Q: How can an antibody grip a site made mostly of loops, where aromatic and aliphatic side chains lie among lysines, an arginine and a glutamate? The target is the uncharacterized protein ycf53 from Cyanidium caldarium.

Target sequence: MNRIRFISLILNLDSCDSNIQEYSRLAYVHDLNKLMDENFVSLLLIILKLAKNSKRLQPTYHNVYLFNLLKSYALSEIDGYVLGHFSRGFVNTLMHYKNAQYETLESLLSANNFFEANKFTQQILLELAGEQSKQRNWMYFTDVHSINHQSVSDLNHLWELYSQGNFGFSIQKRIWISVNKNWKKFWKKIGWINSNSKWLKYPGEFMWAVNAPPGHLPLFNQLRGVYVLEFIFDYYL

Starting Fv: VH: QVQLVQSGAEVKKPGASVKVSCETSGYTFTSYGISWVRQAPGHGLEWMGWISAVFGETNYAQKLQGRVTMTTDTSTSTAYMELRSLRSDDTAVYYCARDKWMSENDFDYWGQGTLVTVSS VL: DIQMTQSPSSVSASVGDRVTITCRASQGISSLLAWFQHKPGKAPKLLIYSASSLQSGVPSRFSGSGSGTDFTLTISSLQPEDFATYYCQQLNRYPLTFGQGTRLEIK

Here is the predicted structure of the unmutated complex.
């Protein structure tokens, strides 16, 4: 992968070449890290400014990772630009999310704080399911019907984008379908049960990093059955 | 007013079995798990294992694997712990406690304890 | 298995004293530690979870701190009802092991 290909990915200039859009998330991270130096960082910031001003920029797995990497260099012009134009978060700014909870979730995900992002996702879902679920601090299976479809889609999108496509309910659904909707095979494949088919101890035996099994996060407590997660997979994704 | 009420004290001979019950009320039984903890005289607390009410899935402490069986009866909101091939060092007070799995404040409610004495 | 070691094994104190009990894990457990109070003939009672979070209904004189391997329970001003045995428990991985206990006695 060369620097021109990364620029194309940032700008979404892959309109006629779907192979750029399907560039492996592991290869992207590896190749990008190999190419980074201070001159390339400065070039990427200029390109980001131009893309934002043209209003063509849409969040993708690749440009979310790149934006976070640029922030990590702590250059004064990067910090100034981020503060001036992306204070609410990269994805929230580009998607114009109005819910303050999504800013908090994005902040946690961008900091790779998957543990707190998972807890906060559970809180958001409880609030979306209604006042009784929120007060009870867990969701009856019938409460899932009250959740707004777009809110689940937006939650899932943030998880996908900040995990380089490794996490999210949509990834879990894809894996669930790939095992013919067999729940025990699904749980094993996403790493919620171990090789002896025993549930992992929350939170210490779960993996809170992007190198976890595909679909590992967000967690959804199966202690109360599969109905809520199945409904989310079937009707909201 | 969550309550866990356990069965009464038992005296057993070595080699026998004991089955302790834990009847729950004040919450939705099938929405939680039950852990079992014991305390031998002069010793600290020892976690024995847990069971989910919905799936009947269990996780036992390795030292008890093969001797312990945990079950539930959802129609009576009751959990059971059976310990087989009893030895004198199984003399203890046995507790059930509510387990929430995927929560940070597990063991928030406990049963009153059941003394099991194993003597010849 | 993760071994949990408490110290001291017992402490004598007077009403109004500040008492500190420590707990050490044999390997890192992040903040995944609970503190329990246990009185003879009673069930254990959850005081602190996640190392520092106070359980509902527990007096604010109880506090917890620490992460990794070293943890502390502090009682800022002892009351007559606080004389009991205190246990830490790790909740990082199965089996969920307890410390051996610290007995707090009236002086």
């Amino acid at each position: 992968m060369n620097r021109i290909r990364f620029i194309s990915l940032i700008l979404n200039l892959d309109s006629c070449d779907s192979n750029i859009q399907e560039y492996s998330r592991l290869a992207y991270v590896h190749d990008l890290n190999k190419l980074m130096d201070e001159n390339f960082v400065s070039l990427l910031l200029i390109i980001l400014k131009l893309a934002k001003n043209s209003k063509r920029l849409q969040p993708t797995y690749h440009n979310v990772y790149l934006f976070n990497l640029l922030k990590s260099y702590a250059l004064s012009e990067i910090d100034g630009y981020v503060l001036g134009h992306f204070s609410r978060g990269f994805v929230n700014t580009l998607m114009h999310y109005k819910n303050a909870q999504y800013e908090t979730l994005e902040s946690l995900l961008s900091a790779n704080n998957f543990f707190e992002a998972n807890k906060f996702t559970q809180q958001i879902l409880l609030e979306l399911a209604g006042e009784q679920s929120k007060q009870r601090n867990w969701m009856y299976f019938t409460d899932v019907h009250s959740i707004n479809h777009q809110s689940v889609s937006d939650l899932n999108h943030l998880w996908e984008l900040y995990s380089q496509g490794n996490f999210g309910f949509s990834i879990q659904k894809r894996i669930w379908i790939s095992v013919n909707k067999n729940w025990k095979k699904f749980w094993k494949k996403i790493g919620w049960i171990n090789s002896n088919s025993k549930w992992l101890k929350y939170p210490g035996e779960f993996m809170w990093a992007v190198n976890a099994p595909p679909g590992h996060l967000p967690l959804f407590n199966q202690l109360r059955g599969v109905y809520v997660l199945e409904f989310i997979f079937d009707y909201y994704l | 007013q969550v309550q866990l009420v356990q069965s009464g004290a038992e005296v057993k001979k070595p080699g026998a079995s004991v089955k302790v019950s834990c009847e729950t009320s004040g919450y939705t039984f099938t929405s939680y798990g039950i852990s079992w903890v014991r305390q031998a005289p002069g010793h600290g607390l020892e976690w024995m294992g847990w069971i989910s009410a919905v799936f009947g899935e269990t996780n036992y402490a390795q030292k008890l694997q093969g001797r312990v069986t945990m079950t539930t009866d959802t129609s009576t909101s009751t959990a059971y712990m059976e310990l087989r091939s009893l030895r004198s060092d199984d003399t203890a007070v046995y507790y059930c406690a509510r387990d929430k799995w995927m929560s940070e404040n597990d063991f928030d409610y406990w049963g009153q304890g059941t003394l099991v004495t194993v003597s010849s | 298995d993760i071994q949990m070691t408490q110290s001291p094994s017992s402490v004598s104190a007077s009403v109004g004293d500040r008492v500190t009990i420590t707990c050490r894990a044999s390997q890192g457990i992040s903040s995944l530690l609970a503190w329990f109070q246990h009185k003879p003939g009673k069930a254990p009672k959850l005081l602190i979870y996640s190392a520092s979070s106070l359980q509902s209904g527990v007096p604010s004189r109880f506090s917890g701190s620490g992460s990794g391997t070293d943890f502390t329970l502090t009682i800022s001003s002892l009351q007559p009802e606080d004389f009991a045995t205190y246990y830490c428990q790790q909740l990082n991985r199965y089996p969920l092991t307890f410390g051996q206990g610290t007995r707090l006695e009236i002086k």

A: It has to cover the nonpolar surfaces while accommodating the charges between them. Every verdict on binding here comes from a prediction, and the structures too are computed, not measured. Numbering is sequential along each chain. Binder residues are marked VH or VL, and unmarked residues are the target's.

Q: What does VH S31Y do in CDR-H1?

A: It is predicted to be neutral, so the starting design remains the running best. Tyrosine touches W138 and R224 as serine does, but backbone hydrogen bonds from this position to R224 and from VH K100 to N221 disappear. New CDR-H3 packing against W192 may offset that.

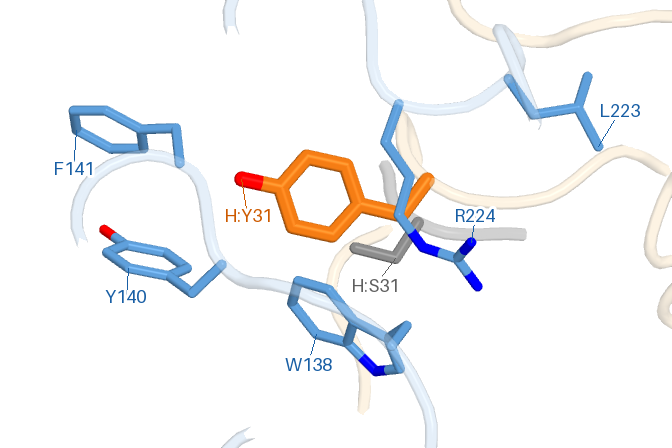
VH S31Y near W138, L223 and R224, with the old side chain gray, the new one orange and target residues blue. In every panel, a dashed line is a polar contact in that particular model; the text goes by what most predictions agree on, which may be fewer bonds.

Q: And VH V54Y in CDR-H2?

A: Computed binding goes up, and this variant becomes the running best. Valine meets only R224, whereas tyrosine also reaches G225. Glycine leaves its backbone exposed, which probably gives a flat ring a good surface to lie on.

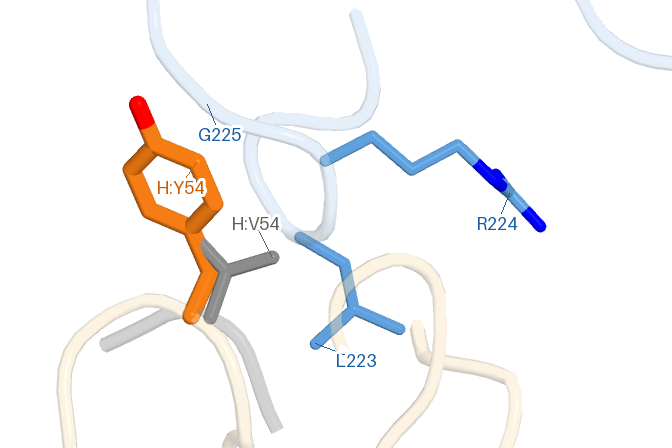
VH V54Y beside target L223, R224 and G225.

Q: What about reversing a CDR-L3 charge with VL R93E?

A: That is expected to hurt, so arginine stays. Both side chains rest against E205, and placing one acid beside another is the likely cost. New contacts from VH T28 and VH Y32 to W138 do not compensate.

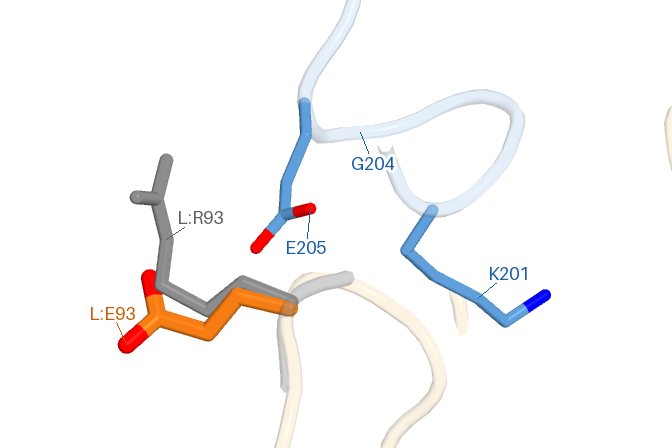
VL R93E with target K201, G204 and E205.

Q: How does VL L32F fare in CDR-L1?

A: It is predicted to strengthen binding and is carried forward. Leucine contacts P203 alone, while phenylalanine spans P203 and F115. Aromatic rings pair well with proline and with each other, which plausibly explains the gain.

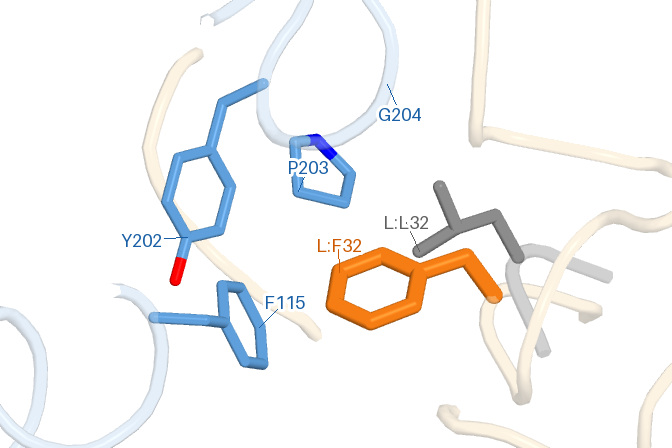
VL L32F near target F115 and P203.

Q: What happens with VL N92R in CDR-L3?

A: Computed binding goes down, and the mutation is dropped. Asparagine makes a backbone-to-backbone hydrogen bond with G204; arginine also bonds to that backbone and lies against it. However, VL F32 loses F115, and VH hydrogen bonds to W138 and N221 go, which may outweigh the contacts gained elsewhere.

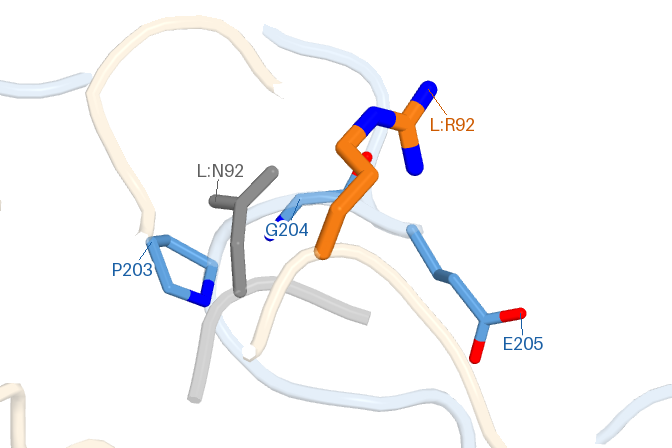
VL N92R beside target P203, G204 and E205.

Q: In CDR-H3, what does VH K100W do?

A: It is predicted to be deleterious and is not kept. Lysine's backbone hydrogen bond to N221 gives way to packing against W138 and R224. VH S31 trades its backbone bond to R224 for a side-chain one, and VH F55 leaves G225, suggesting that the bulky indole displaces its neighbours.

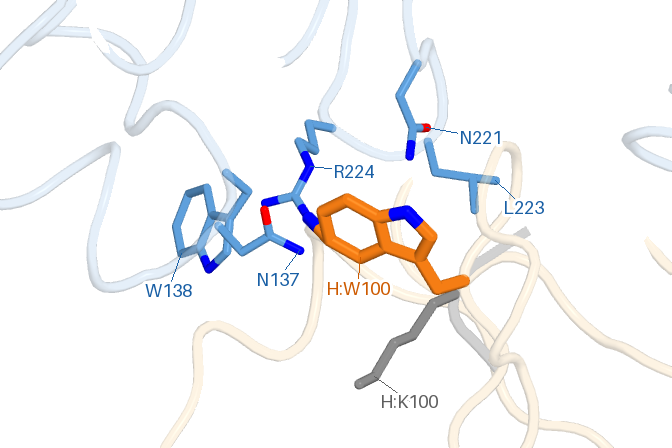
VH K100W among target W138, N221 and R224.

Q: And VH K100E?

A: Computed binding is essentially unchanged, so the running best stands. Glutamate gives up the N221 bond but lies along R224 and forms a salt bridge with it. The cost of desolvating the charges, plus lost CDR-H1 contacts with W138, may cancel the benefit.

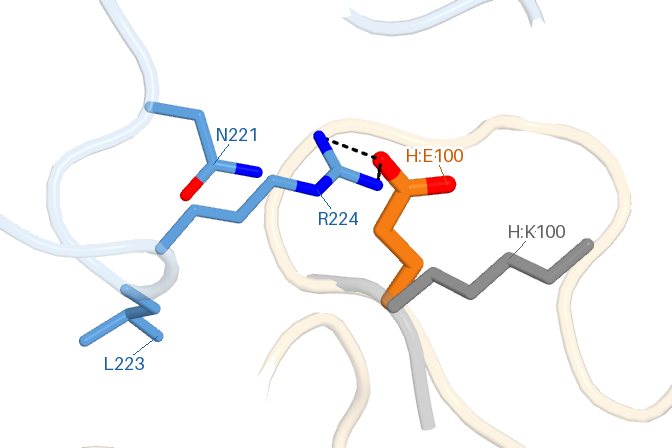
VH K100E with target N221, L223 and R224.

Q: And VH K100M?

A: This mutation is expected to help, and it joins the running best. Methionine also exchanges the N221 bond for contact with R224, while salt bridges from VH E57 to K184 and VH D106 to K201 are lost. Perhaps it removes a positive charge near R224 without tryptophan's bulk or glutamate's need for water.

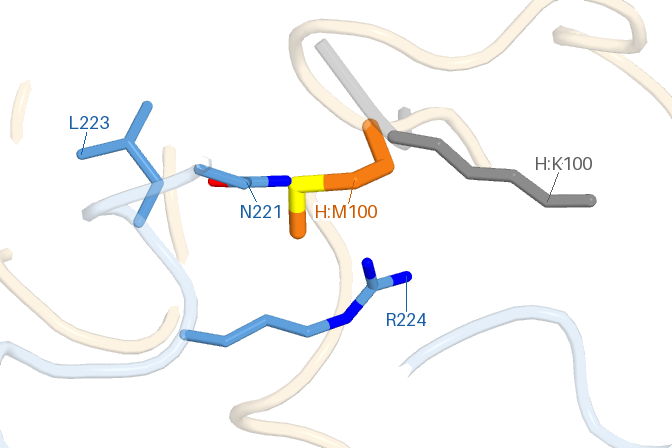
VH K100M with target N221, L223 and R224.

Q: What does VH F55M do in CDR-H2?

A: The prediction is neutral, and phenylalanine stays. Methionine keeps L223 but loses W187. Meanwhile VH S52 and VH E57 settle against L223, and the latter hydrogen bonds to W199, so the loop seems to make up the difference.

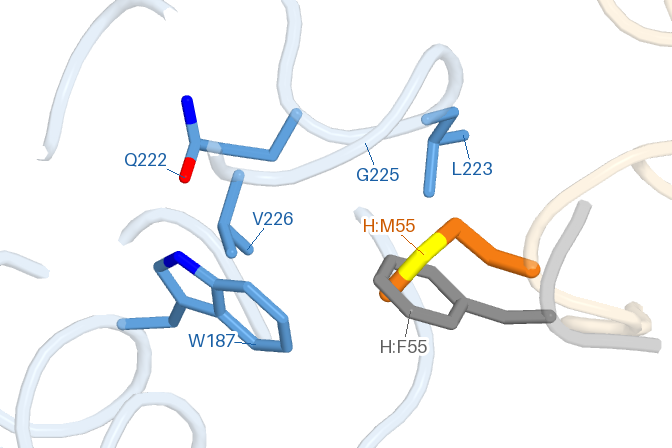
VH F55M near target W187, Q222 and L223.

Q: What about VL F32W in CDR-L1 together with VL L96D in CDR-L3?

A: The pair probably weakens computed binding and is set aside. Tryptophan adds G204 to the F115 and P203 contacts, and aspartate forms a salt bridge with K201, which leucine only rests against. But VL L91 loses its backbone bond to K201, and VH F55 loses W187. Burying an acid may be costly, though neither mutation can be blamed alone.

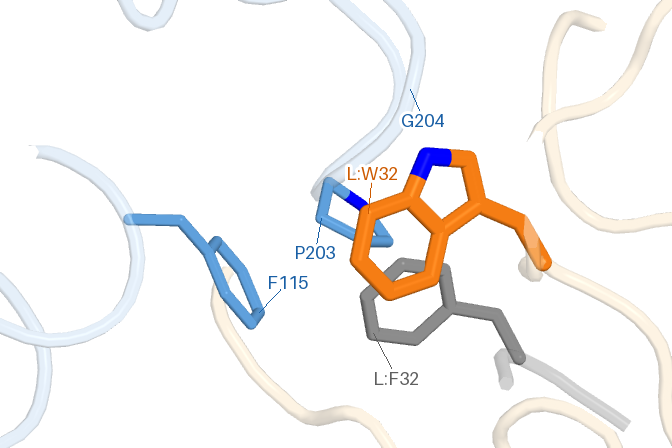
VL F32W with target F115, P203 and G204.

Q: And VH Y54H in CDR-H2 with VL L91F in CDR-L3?

A: Together they are predicted to be neutral, and neither is kept. Histidine covers R224 and G225 as tyrosine does. Phenylalanine reaches P203 but lacks leucine's backbone bond to K201. Elsewhere, VH packing grows at W199 and shrinks at L223. The two effects could be small or opposed.

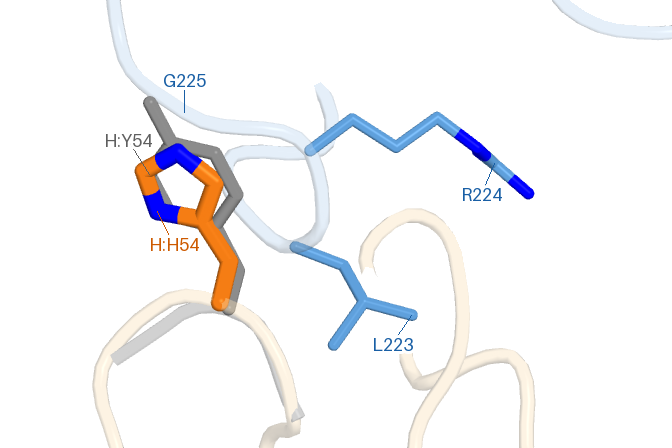
VH Y54H beside target L223, R224 and G225.

Q: How about VH M102L in CDR-H3 with VL L91Y?

A: Computed binding rises slightly, and both enter the running best. Leucine keeps methionine's contacts with Y202, L219 and N221 and adds F206 and F220, so its branched shape may fill this hydrophobic patch better. Tyrosine swaps the K201 backbone bond for contact with P203. The VH D106 salt bridge to K201 returns, while VH M100 leaves R224. The credit belongs to the pair.

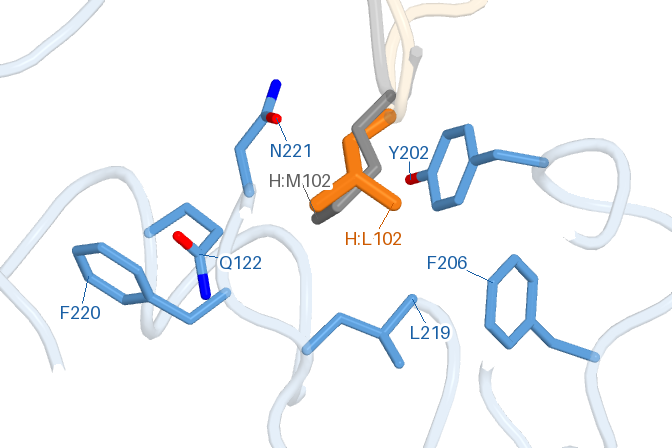
VH M102L among target Y202, F206, L219, F220 and N221.

Q: What does VL Y94Q do in CDR-L3?

A: It is predicted to weaken binding, so tyrosine stays. Glutamine retains the K201 contact and the backbone bond to E205, and even adds hydrogen bonds to E205 and the W199 backbone. The contacts do not explain the loss, though a ring may cover lysine's carbon chain better.

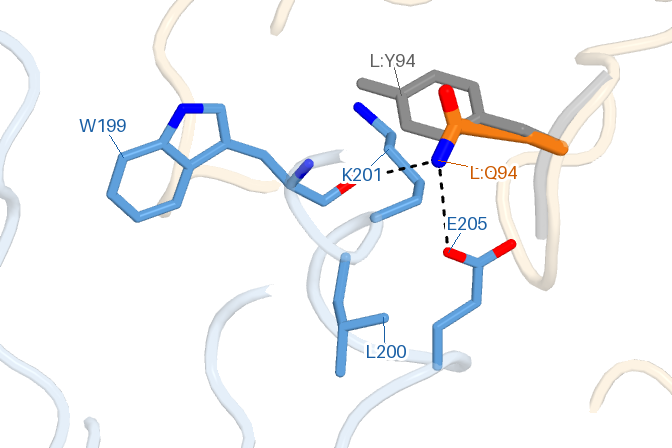
VL Y94Q near target W199, K201 and E205.

Q: And VH F55S with VH T58E, both in CDR-H2?

A: They are expected to hurt slightly and are left out. Serine loses W187 and only grazes L223, while glutamate replaces threonine's backbone bond to K198 with a salt bridge. Lost nonpolar packing may outweigh the new charge pair, but this variant does not separate the two.

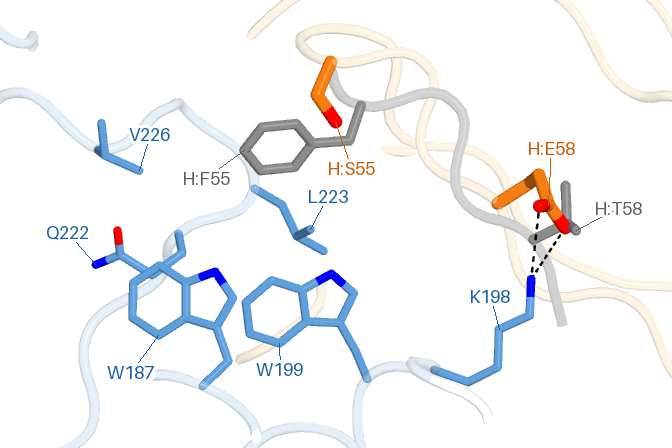
VH F55S and VH T58E with target W187, K198, W199 and L223.

Q: Which design ranks highest overall?

A: The one carrying VH V54Y, VH K100M, VH M102L, VL L32F and VL L91Y. Its predicted binding is far better than the start's, and its interface is modelled with confidence.

Its sequence: VH: QVQLVQSGAEVKKPGASVKVSCETSGYTFTSYGISWVRQAPGHGLEWMGWISAYFGETNYAQKLQGRVTMTTDTSTSTAYMELRSLRSDDTAVYYCARDMWLSENDFDYWGQGTLVTVSS VL: DIQMTQSPSSVSASVGDRVTITCRASQGISSFLAWFQHKPGKAPKLLIYSASSLQSGVPSRFSGSGSGTDFTLTISSLQPEDFATYYCQQYNRYPLTFGQGTRLEIK

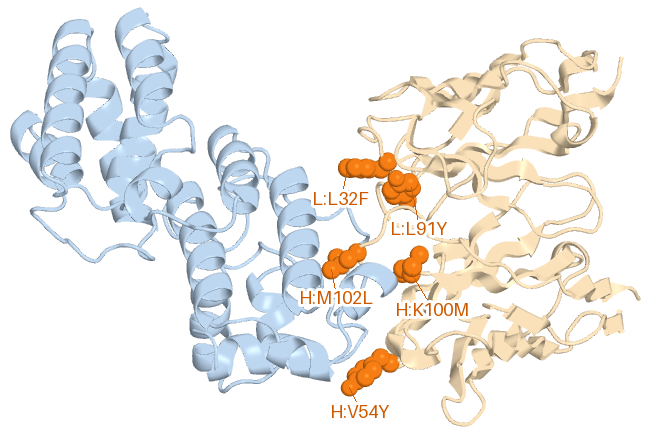
The whole final complex, with the target pale blue, the binder pale orange and side chains that differ from the start as orange spheres.

Q: So what does this target want from a binder?

A: The predictions favor a hydrophobic CDR-H3 core, with VH W101 against W199, F206 and L223, and VH L102 against Y202, F206, L219 and F220. Aromatic rings flank it: VH Y54 over R224 and G225, VL F32 across F115 and P203, VL Y91 on P203, and VL Y94 along K201. VH position 100 does best with flexible, uncharged methionine, and VH position 55 accepts phenylalanine or methionine. The acids VH E57, VH E104 and VH D106 pair with K184, K119 and K201 respectively, although no variant tests them.

The predictions argue against an acid at VL position 93 beside E205, arginine at VL position 92, tryptophan at VH position 100, and giving up a well-placed ring for extra polar contacts.